The target is a YtkA-like domain-containing protein from Chloroflexota.

Target sequence, possibly a single domain of the protein: MQVDFAFICDYADASNKINALGIGFDTIMAQKAPVKHPSFFLVIQMRATIVEAGEKNFEVHLIDDDGREIVPSLKGKINIPRPPAGTENTGRIAMRYDNIEFPNFGSYSIHIVVEGHEMVRIPLRVAQAPGPVTQ

Starting nanobody, numbered sequentially along its chain: QVQLQESGGGLVQSGGSLRLSCAASRNGVSINPNGWYRQAPGNQRELVASITSDGSTNYVDSVKGRFTISRDIAENTVYLQMNSLNPEDTAVYYCKGGYSNDWVTLEYWGKGTQVTVSS

Predicted complex (target, then binder):
């Protein structure tokens, strides 16, 4: 099983194909920690063979650089349908993260895990913005 | 883990009313509470009411006309207004929620809130 692409963005929807706005979202700037961010979206397209069809355990974790979860993890199941033609199928997922509080400036990462195997690691940085410049 | 929190249960006399609330964790991956189930002692957990993403509602026949499920999207909260309660409504009421699209289906359950209807 393989990831075709994965990213975070400002808005996404995967009701049919993926619609995504603000791809390249990798840094949150703020004057002061803790930093609250109202929302962002996680997008992934995965590719699976006919042998890999069926139900799989699926997890999403947002952690700091010490490996601490800063919000509750998502743990659930995905159902990968059998390919309608040929030997492979793709699945597209768009999920919203809400009301994230980042306790400190620093490095964070989002991990997507399927059947205990890490498929994706998406880095996210929270950095201190410069104060207003007064001349 | 993502959590659902029920409130509003308690003791009420027959014919009375209660309003249950269920709020999802306000941080992390967004989940939506979408239904109420109940379990009386010695019985299996049964659906009471559900609400879909487009606002369509479903009820078990025994509560139709007496119970109303509703949702506050902004607060990510689902409610169950229970009117004309009778002793047969006595149960632990569980909130159910989750996230679902083409590939991902997750179900989360609250811890439950006791509703006791005295005669």
């Amino acid at each position: 099983m393989q990831v075709d692409f994965a990213f975070i963005c400002d808005y996404a929807d995967a009701s049919n194909k993926i619609n995504a706005l603000g791809i390249g979202f990798d840094t949150i700037m703020a004057q002061k920690a803790p930093v609250k961010h109202p929302s962002f979206f996680l997008v992934i397209q995965m590719r699976a063979t006919i042998v890999e069809a069926g139900e799989k355990n699926f997890e999403v974790h947002l952690i700091d650089d010490d490996g601490r979860e800063i919000v509750p993890s998502l743990k659930g199941k995905i159902n990968i349908p059998r390919p309608p033609a040929g030997t492979e199928n793709t699945g597209r997922i768009a999920m919203r993260y809400d009301n994230i509080e980042f306790p400190n400036f620093g490095s964070y990462s989002i991990h997507i895990v399927v059947e205990g195997h890490e498929m994706v690691r998406i880095p996210l940085r929270v950095a201190q913005a410069p104060g207003p410049v007064t001349q | 883990q993502v959590q659902l929190q029920e409130s509003g249960g308690g003791l009420v006399q027959s014919g009375g009313s209660l309003r249950l609330s269920c709020a999802a964790s306000r941080n992390g991956v967004s989940i939506n509470p979408n239904g109420w189930y109940r379990q009386a002692p010695g019985n299996q957990r049964e659906l009471v009411a559900s609400i879909t993403s487009d606002g369509s509602t479903n009820y078990v026949d025994s509560v139709k006309g007496r119970f109303t499920i509703s949702r506050d999207i902004a607060e990510n909260t689902v409610y169950l207004q229970m009117n004309s309660l009778n002793p047969e409504d006595t149960a632990v009421y569980y909130c159910k929620g989750g996230y679902s699209n083409d590939w991902v289906t997750l179900e989360y359950w609250g811890k439950g809130t006791q509703v006791t209807v005295s005669s």

All structures and binding outcomes here are computed predictions, and none has been measured.

The first candidate makes the edit Leu106→Met in the binder's CDR3, which is predicted to be neutral for binding. Leucine lies against target Leu74 and Gly76, while the longer, flexible methionine keeps Leu74 and reaches Phe58, Ile78 and Met95. Contacts elsewhere are both gained and lost. Either hydrophobic side chain seems to suit this nonpolar patch, and the starting design remains the running best.

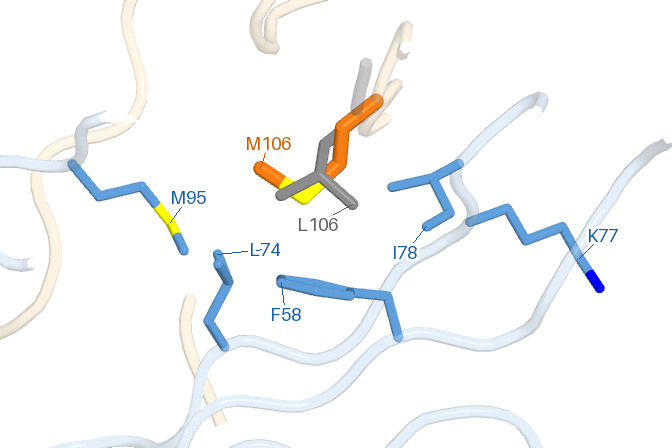
Leu106→Met near target Phe58, Leu74, Ile78 and Met95, with the old binder laid onto the new pose, the old side chain in gray, the new one in orange and target residues in blue. Only one of the repeated predictions is pictured each time, with dashes for its possible hydrogen bonds; the text counts only contacts that most of the models share.

For Val104→Ile, also in CDR3, the prediction is unaltered binding to the target. Both side chains rest on target Ile78 and Ile93, so the extra carbon finds no new partner. Valine stays.

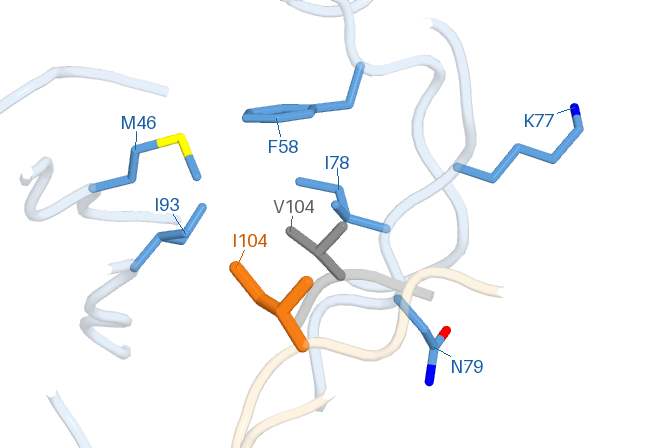
Val104→Ile among target Met46, Phe58, Ile78 and Ile93.

Predicted binding strength for the CDR3 variant Tyr99→Phe seems level with the running best. Tyrosine touches target Ala94 and hydrogen-bonds to its backbone. Phenylalanine, lacking the hydroxyl, settles against Ile93 and Met95 instead. Nonpolar contact may make up for the lost bond, and the edit is not kept.

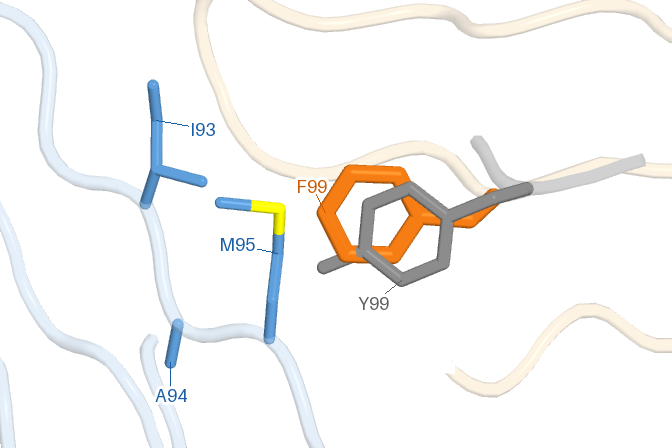
Tyr99→Phe beside target Ile93, Ala94 and Met95.

With Tyr108→His in CDR3, the modelled complex is likely no different in strength from the running best. Tyrosine hydrogen-bonds to the backbone of target Lys75, whereas the smaller histidine makes no lasting contact. Binder Tyr99 also loses its bond to target Ala94. Neither bond appears essential, and the running best is unchanged.

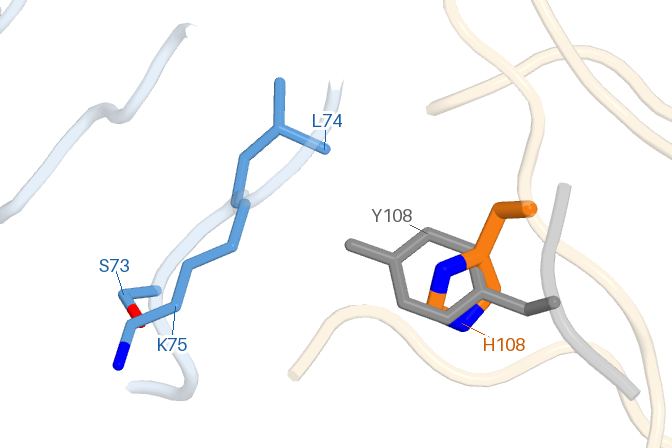
Tyr108→His near target Ser73, Leu74 and Lys75.

The next candidate combines Arg26→Lys and Gly28→Leu in CDR1 with Tyr99→Lys and Leu106→Glu in CDR3, a set predicted to hurt binding. Beforehand, binder Arg26 and Gly28 use their backbones to bond with target Asn99 and Asp98, while binder Tyr99 and Leu106 touch nonpolar residues. The variant cannot be placed reliably on the target, so its contacts are unknown. Charge on nonpolar surface and bulk at position 28 are plausible costs, but no single edit can be blamed. All are dropped.

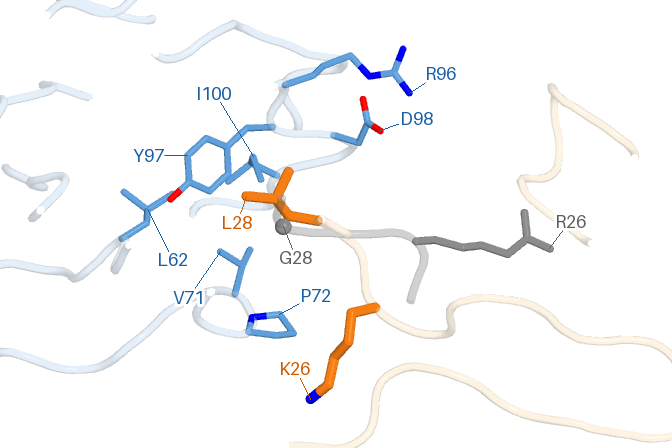
Gly28→Leu and Arg26→Lys, with the variant laid onto the earlier design's pose near target Val71, Pro72, Tyr97 and Asp98.

For Arg26→Gly alone, the model indicates impaired binding to the target. The backbone hydrogen bond to target Asn99 disappears, and glycine forms no steady replacement. That loss is an incomplete explanation, since Leu106→Met loses the same bond at no apparent cost. Glycine may make CDR1 too flexible, and arginine is retained.

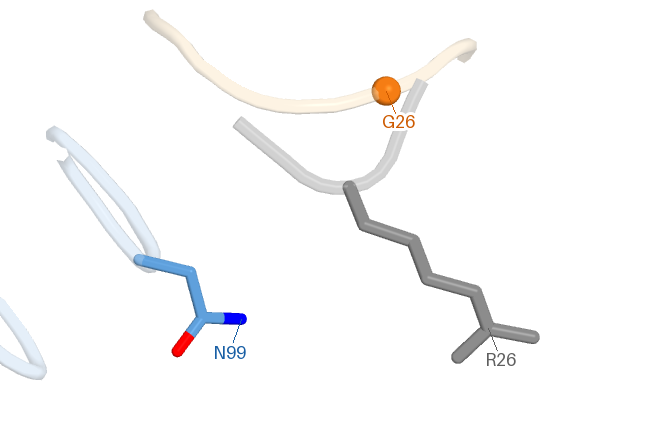
Arg26→Gly beside target Asn99.

Binding for the Gly28→Ala variant is computed to be about as strong as for the running best. Alanine preserves the backbone pairing with target Asp98 and adds a contact with Pro72, although binder Arg26 lets go of target Asn99. There seems to be room for a methyl group but no net reward, so glycine stays.

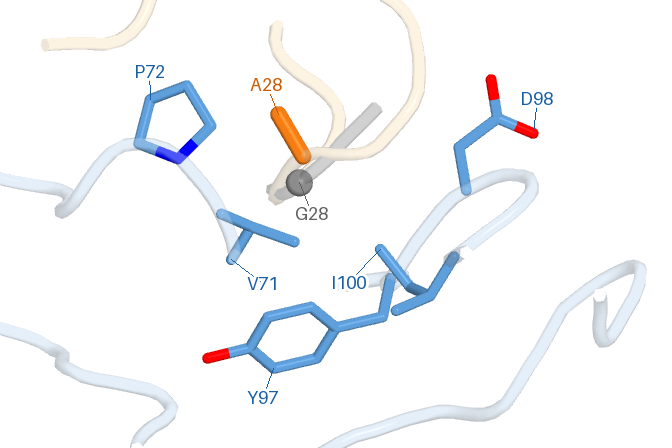
Gly28→Ala near target Val71, Pro72, Tyr97 and Asp98.

The complex formed with the CDR3 edit Trp103→Ile is predicted to be tighter than with the running best. Tryptophan covers target Met46, Ile80, Pro81, Thr90 and Gly91 and pairs with the backbone of Asn79. Isoleucine only grazes that area, so its own contacts do not explain the gain. Elsewhere, binder Asn101 reaches target Ala14 and Ser15 and binder Gln1 meets target Pro72, while binder Tyr99 loses its bond to target Ala94. The smaller residue may let the loop settle differently. This candidate becomes the running best.

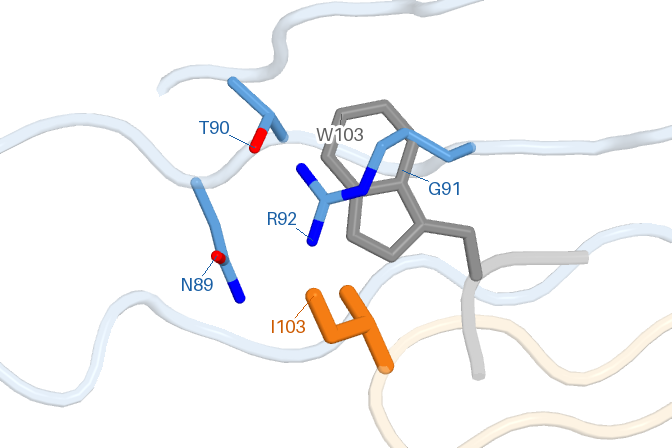
Trp103→Ile beside target Asn89, Thr90, Gly91 and Arg92, with the old binder laid onto the new pose.

Together, the CDR3 edits Tyr99→Phe, Leu106→Lys, Glu107→Asp and Tyr108→Asp are expected to weaken binding. The pose shifts, and binder residue 99 trades a hydrogen bond to target Ala14 for contact with Leu74. Leucine at 106 rests on target Phe58, Ile78 and Met95, but lysine merely brushes Lys75. Neither aspartate holds the target, so binder residue 107 loses its backbone pairing with target Lys77 and residue 108 its contact with target Leu74. Replacing nonpolar contact with charge is a likely cause, though the edits are not separated. The running best stands.

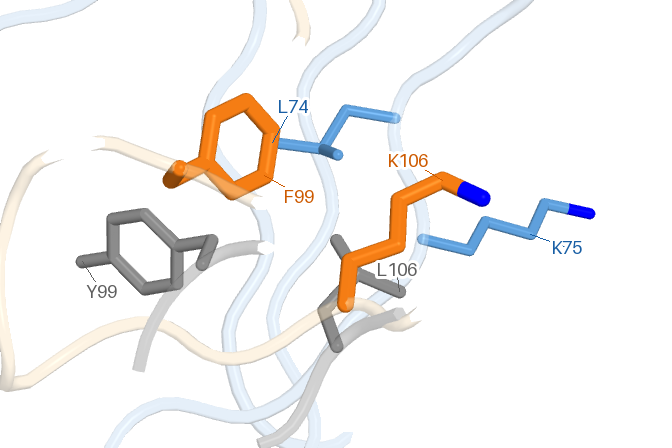
Leu106→Lys and Tyr99→Phe near target Leu74 and Lys75, with the old binder laid onto the new pose.

For Asn101→Gln in CDR3, the prediction is improved binding to the target. Asparagine bonds to the backbones of target Ala14 and Arg92 and touches Ser15. Glutamine, one carbon longer, lies against Ala14, Ile93 and Ala94 and bonds to the Ala94 backbone. Binder Tyr99 regains its own bond to that backbone, and binder Asp102 forms a salt bridge and a hydrogen bond with target Arg92. The longer amide probably seats this stretch of loop better along the target's strand. Gln101 joins Ile103 in the running best.

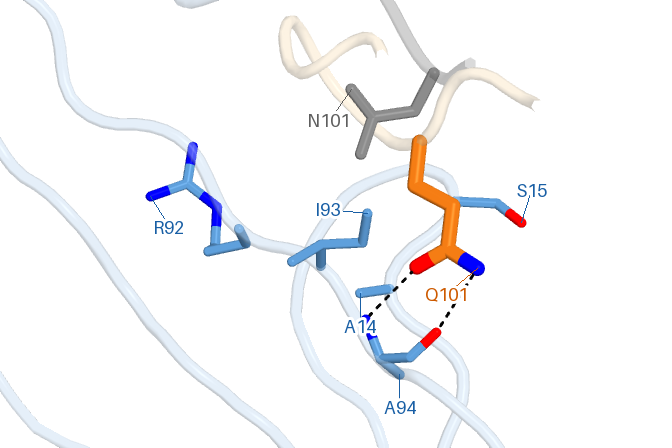
Asn101→Gln among target Ala14, Ser15, Arg92, Ile93 and Ala94.

Predicted binding strength for the reversal Ile103→Trp is lower than for the running best. Isoleucine now sits on target Pro81, Asn89, Thr90 and Gly91. Tryptophan keeps these, extends to Met46, Arg47, Ala48, Ile78 and Ile80, and restores the Asn79 backbone pairing. At the other end of the interface, however, binder Asn27 loses target Val71 and Asn99, and binder Gln3 loses target Ser73. In this setting the large ring may gain its contacts at the expense of the fit elsewhere. Isoleucine is kept.

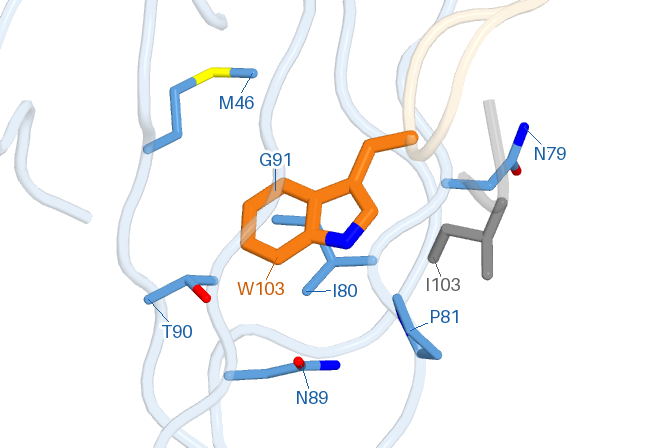
Ile103→Trp near target Met46, Asn79, Pro81 and Thr90, with the old binder laid onto the new pose.

The complex bearing Gly28→Met is modelled as far looser than with the running best. Glycine's backbone pairing with target Asp98 is lost, and methionine occupies the Leu74, Met95 and Tyr97 patch that binder Val29 normally covers. Val29 leaves target Leu74 and pairs with the backbone of Arg96, while binder Arg26 and Asn27 both lose target Asn99. A long side chain apparently pulls CDR1 out of register, which alanine is small enough to avoid. The edit is discarded.

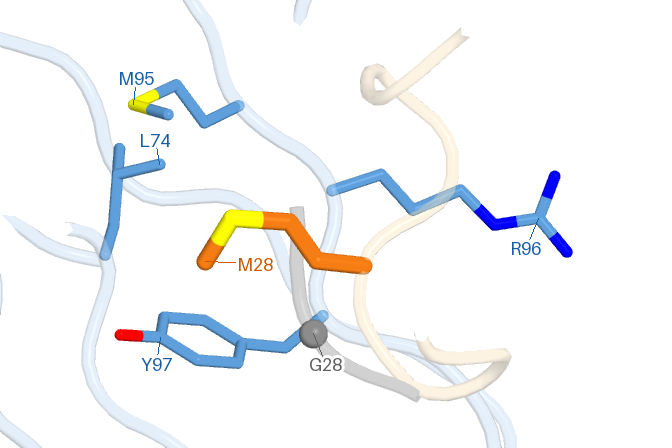
Gly28→Met beside target Leu74, Met95, Arg96 and Tyr97, with the old binder laid onto the new pose.

Combining Val29→Pro and Ser30→Arg in CDR1 with Ile103→Trp and Val104→Tyr in CDR3 is predicted to help binding. Proline keeps valine's contacts with target Leu74 and Tyr97, exchanging Met95 for Val71 and Pro72. Arginine preserves the backbone pairing with target Arg96, despite their like charges, and replaces serine's hydrogen bond to Asp98 with a salt bridge. Tryptophan again spreads toward target Met46 and pairs with Asn79, now also bonding to the Thr90 backbone. Tyrosine retains the contacts of Val104, reaches target Phe58 and bonds to the Gly91 backbone. Since Ile103→Trp alone fares worse, its new companions presumably either accommodate it or outweigh its cost, but their shares are unknown. The whole set enters the running best.

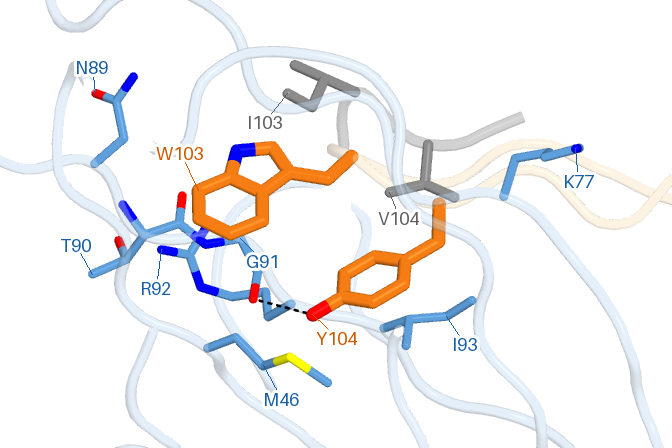
Ile103→Trp and Val104→Tyr near target Met46, Thr90, Gly91, Arg92 and Ile93, with the old binder laid onto the new pose.

For Pro29→Tyr, the model points to greatly impaired binding to the target. Tyrosine touches target Leu74, Met95 and Tyr97 but gives up Val71 and Pro72. Binder Arg30 no longer lies against target Asp98, binder Ile31 leaves target Leu74, and framework Val2 loses its backbone pairing with target Ser73. Valine and proline both fit here, which suggests that the aromatic ring is too bulky and displaces its neighbours. Proline stays.

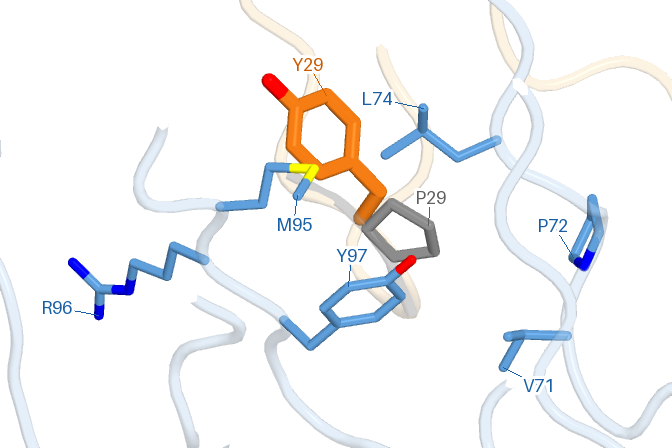
Pro29→Tyr among target Val71, Pro72, Leu74, Met95 and Tyr97.

With Pro29→Ser, Arg30→Gly, Tyr99→Leu and Tyr104→His together, computed binding strength is far lower than for the running best. No dependable pose emerges, so only the earlier contacts can be discussed. The edits remove proline's nonpolar ring, the salt bridge to target Asp98 and the tyrosines resting on target Ile93. Weakening both loops at once is a plausible cause, with no edit singled out, and none is kept.

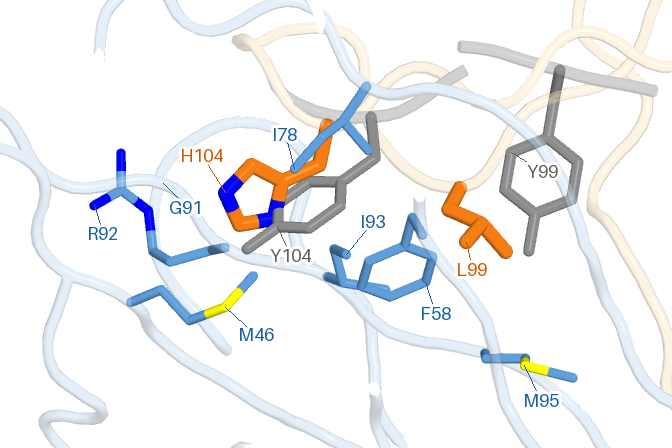
Tyr104→His and Tyr99→Leu near target Phe58, Ile78, Gly91 and Ile93.

The overall best design carries Val29→Pro, Ser30→Arg, Asn101→Gln and Val104→Tyr, with the original Trp103 restored. It is predicted to bind far better than the starting nanobody, and its interface is modelled with confidence.

Final sequence: QVQLQESGGGLVQSGGSLRLSCAASRNGPRINPNGWYRQAPGNQRELVASITSDGSTNYVDSVKGRFTISRDIAENTVYLQMNSLNPEDTAVYYCKGGYSQDWYTLEYWGKGTQVTVSS

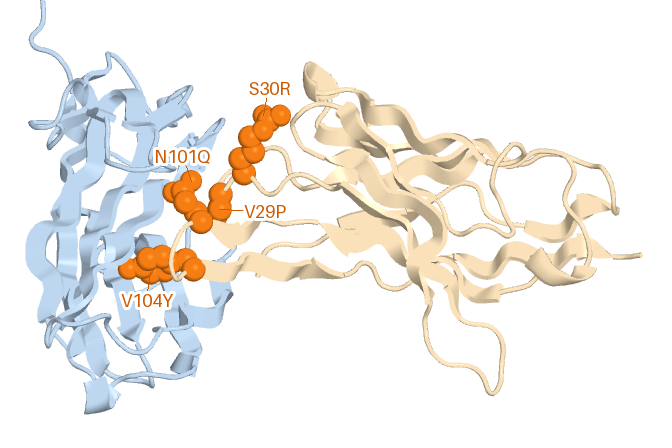
The whole final complex, with the target in pale blue, the binder in pale orange and the side chains that differ from the start as orange spheres.

The predictions favor a binder that pairs with the backbones of the target's strands and covers the nonpolar surface between them. In CDR1, that means glycine or alanine at 28 to keep the pairing with target Asp98, and compact, nonpolar proline or valine at 29 against target Leu74 and Tyr97. Position 30 pairs with target Arg96 and offers a polar side chain to Asp98, arginine in the best design.

In CDR3, the predictions favor Gln101 against target Ile93 and Ala94, with Asp102 facing target Arg92. Positions 104 and 106 suit nonpolar or aromatic side chains over target Phe58, Leu74, Ile78 and Ile93. Position 103 depends on context: isoleucine beats tryptophan as a single swap, yet tryptophan belongs to the best combination. The hydrogen bonds from the tyrosines at 99 and 108 appear dispensable.

The predictions argue against glycine at 26, bulk at 28 or 29 and, less certainly because it appears only in combined edits, charge at 106. Extra contacts at one position are a poor guide when the neighbouring residues lose their hold.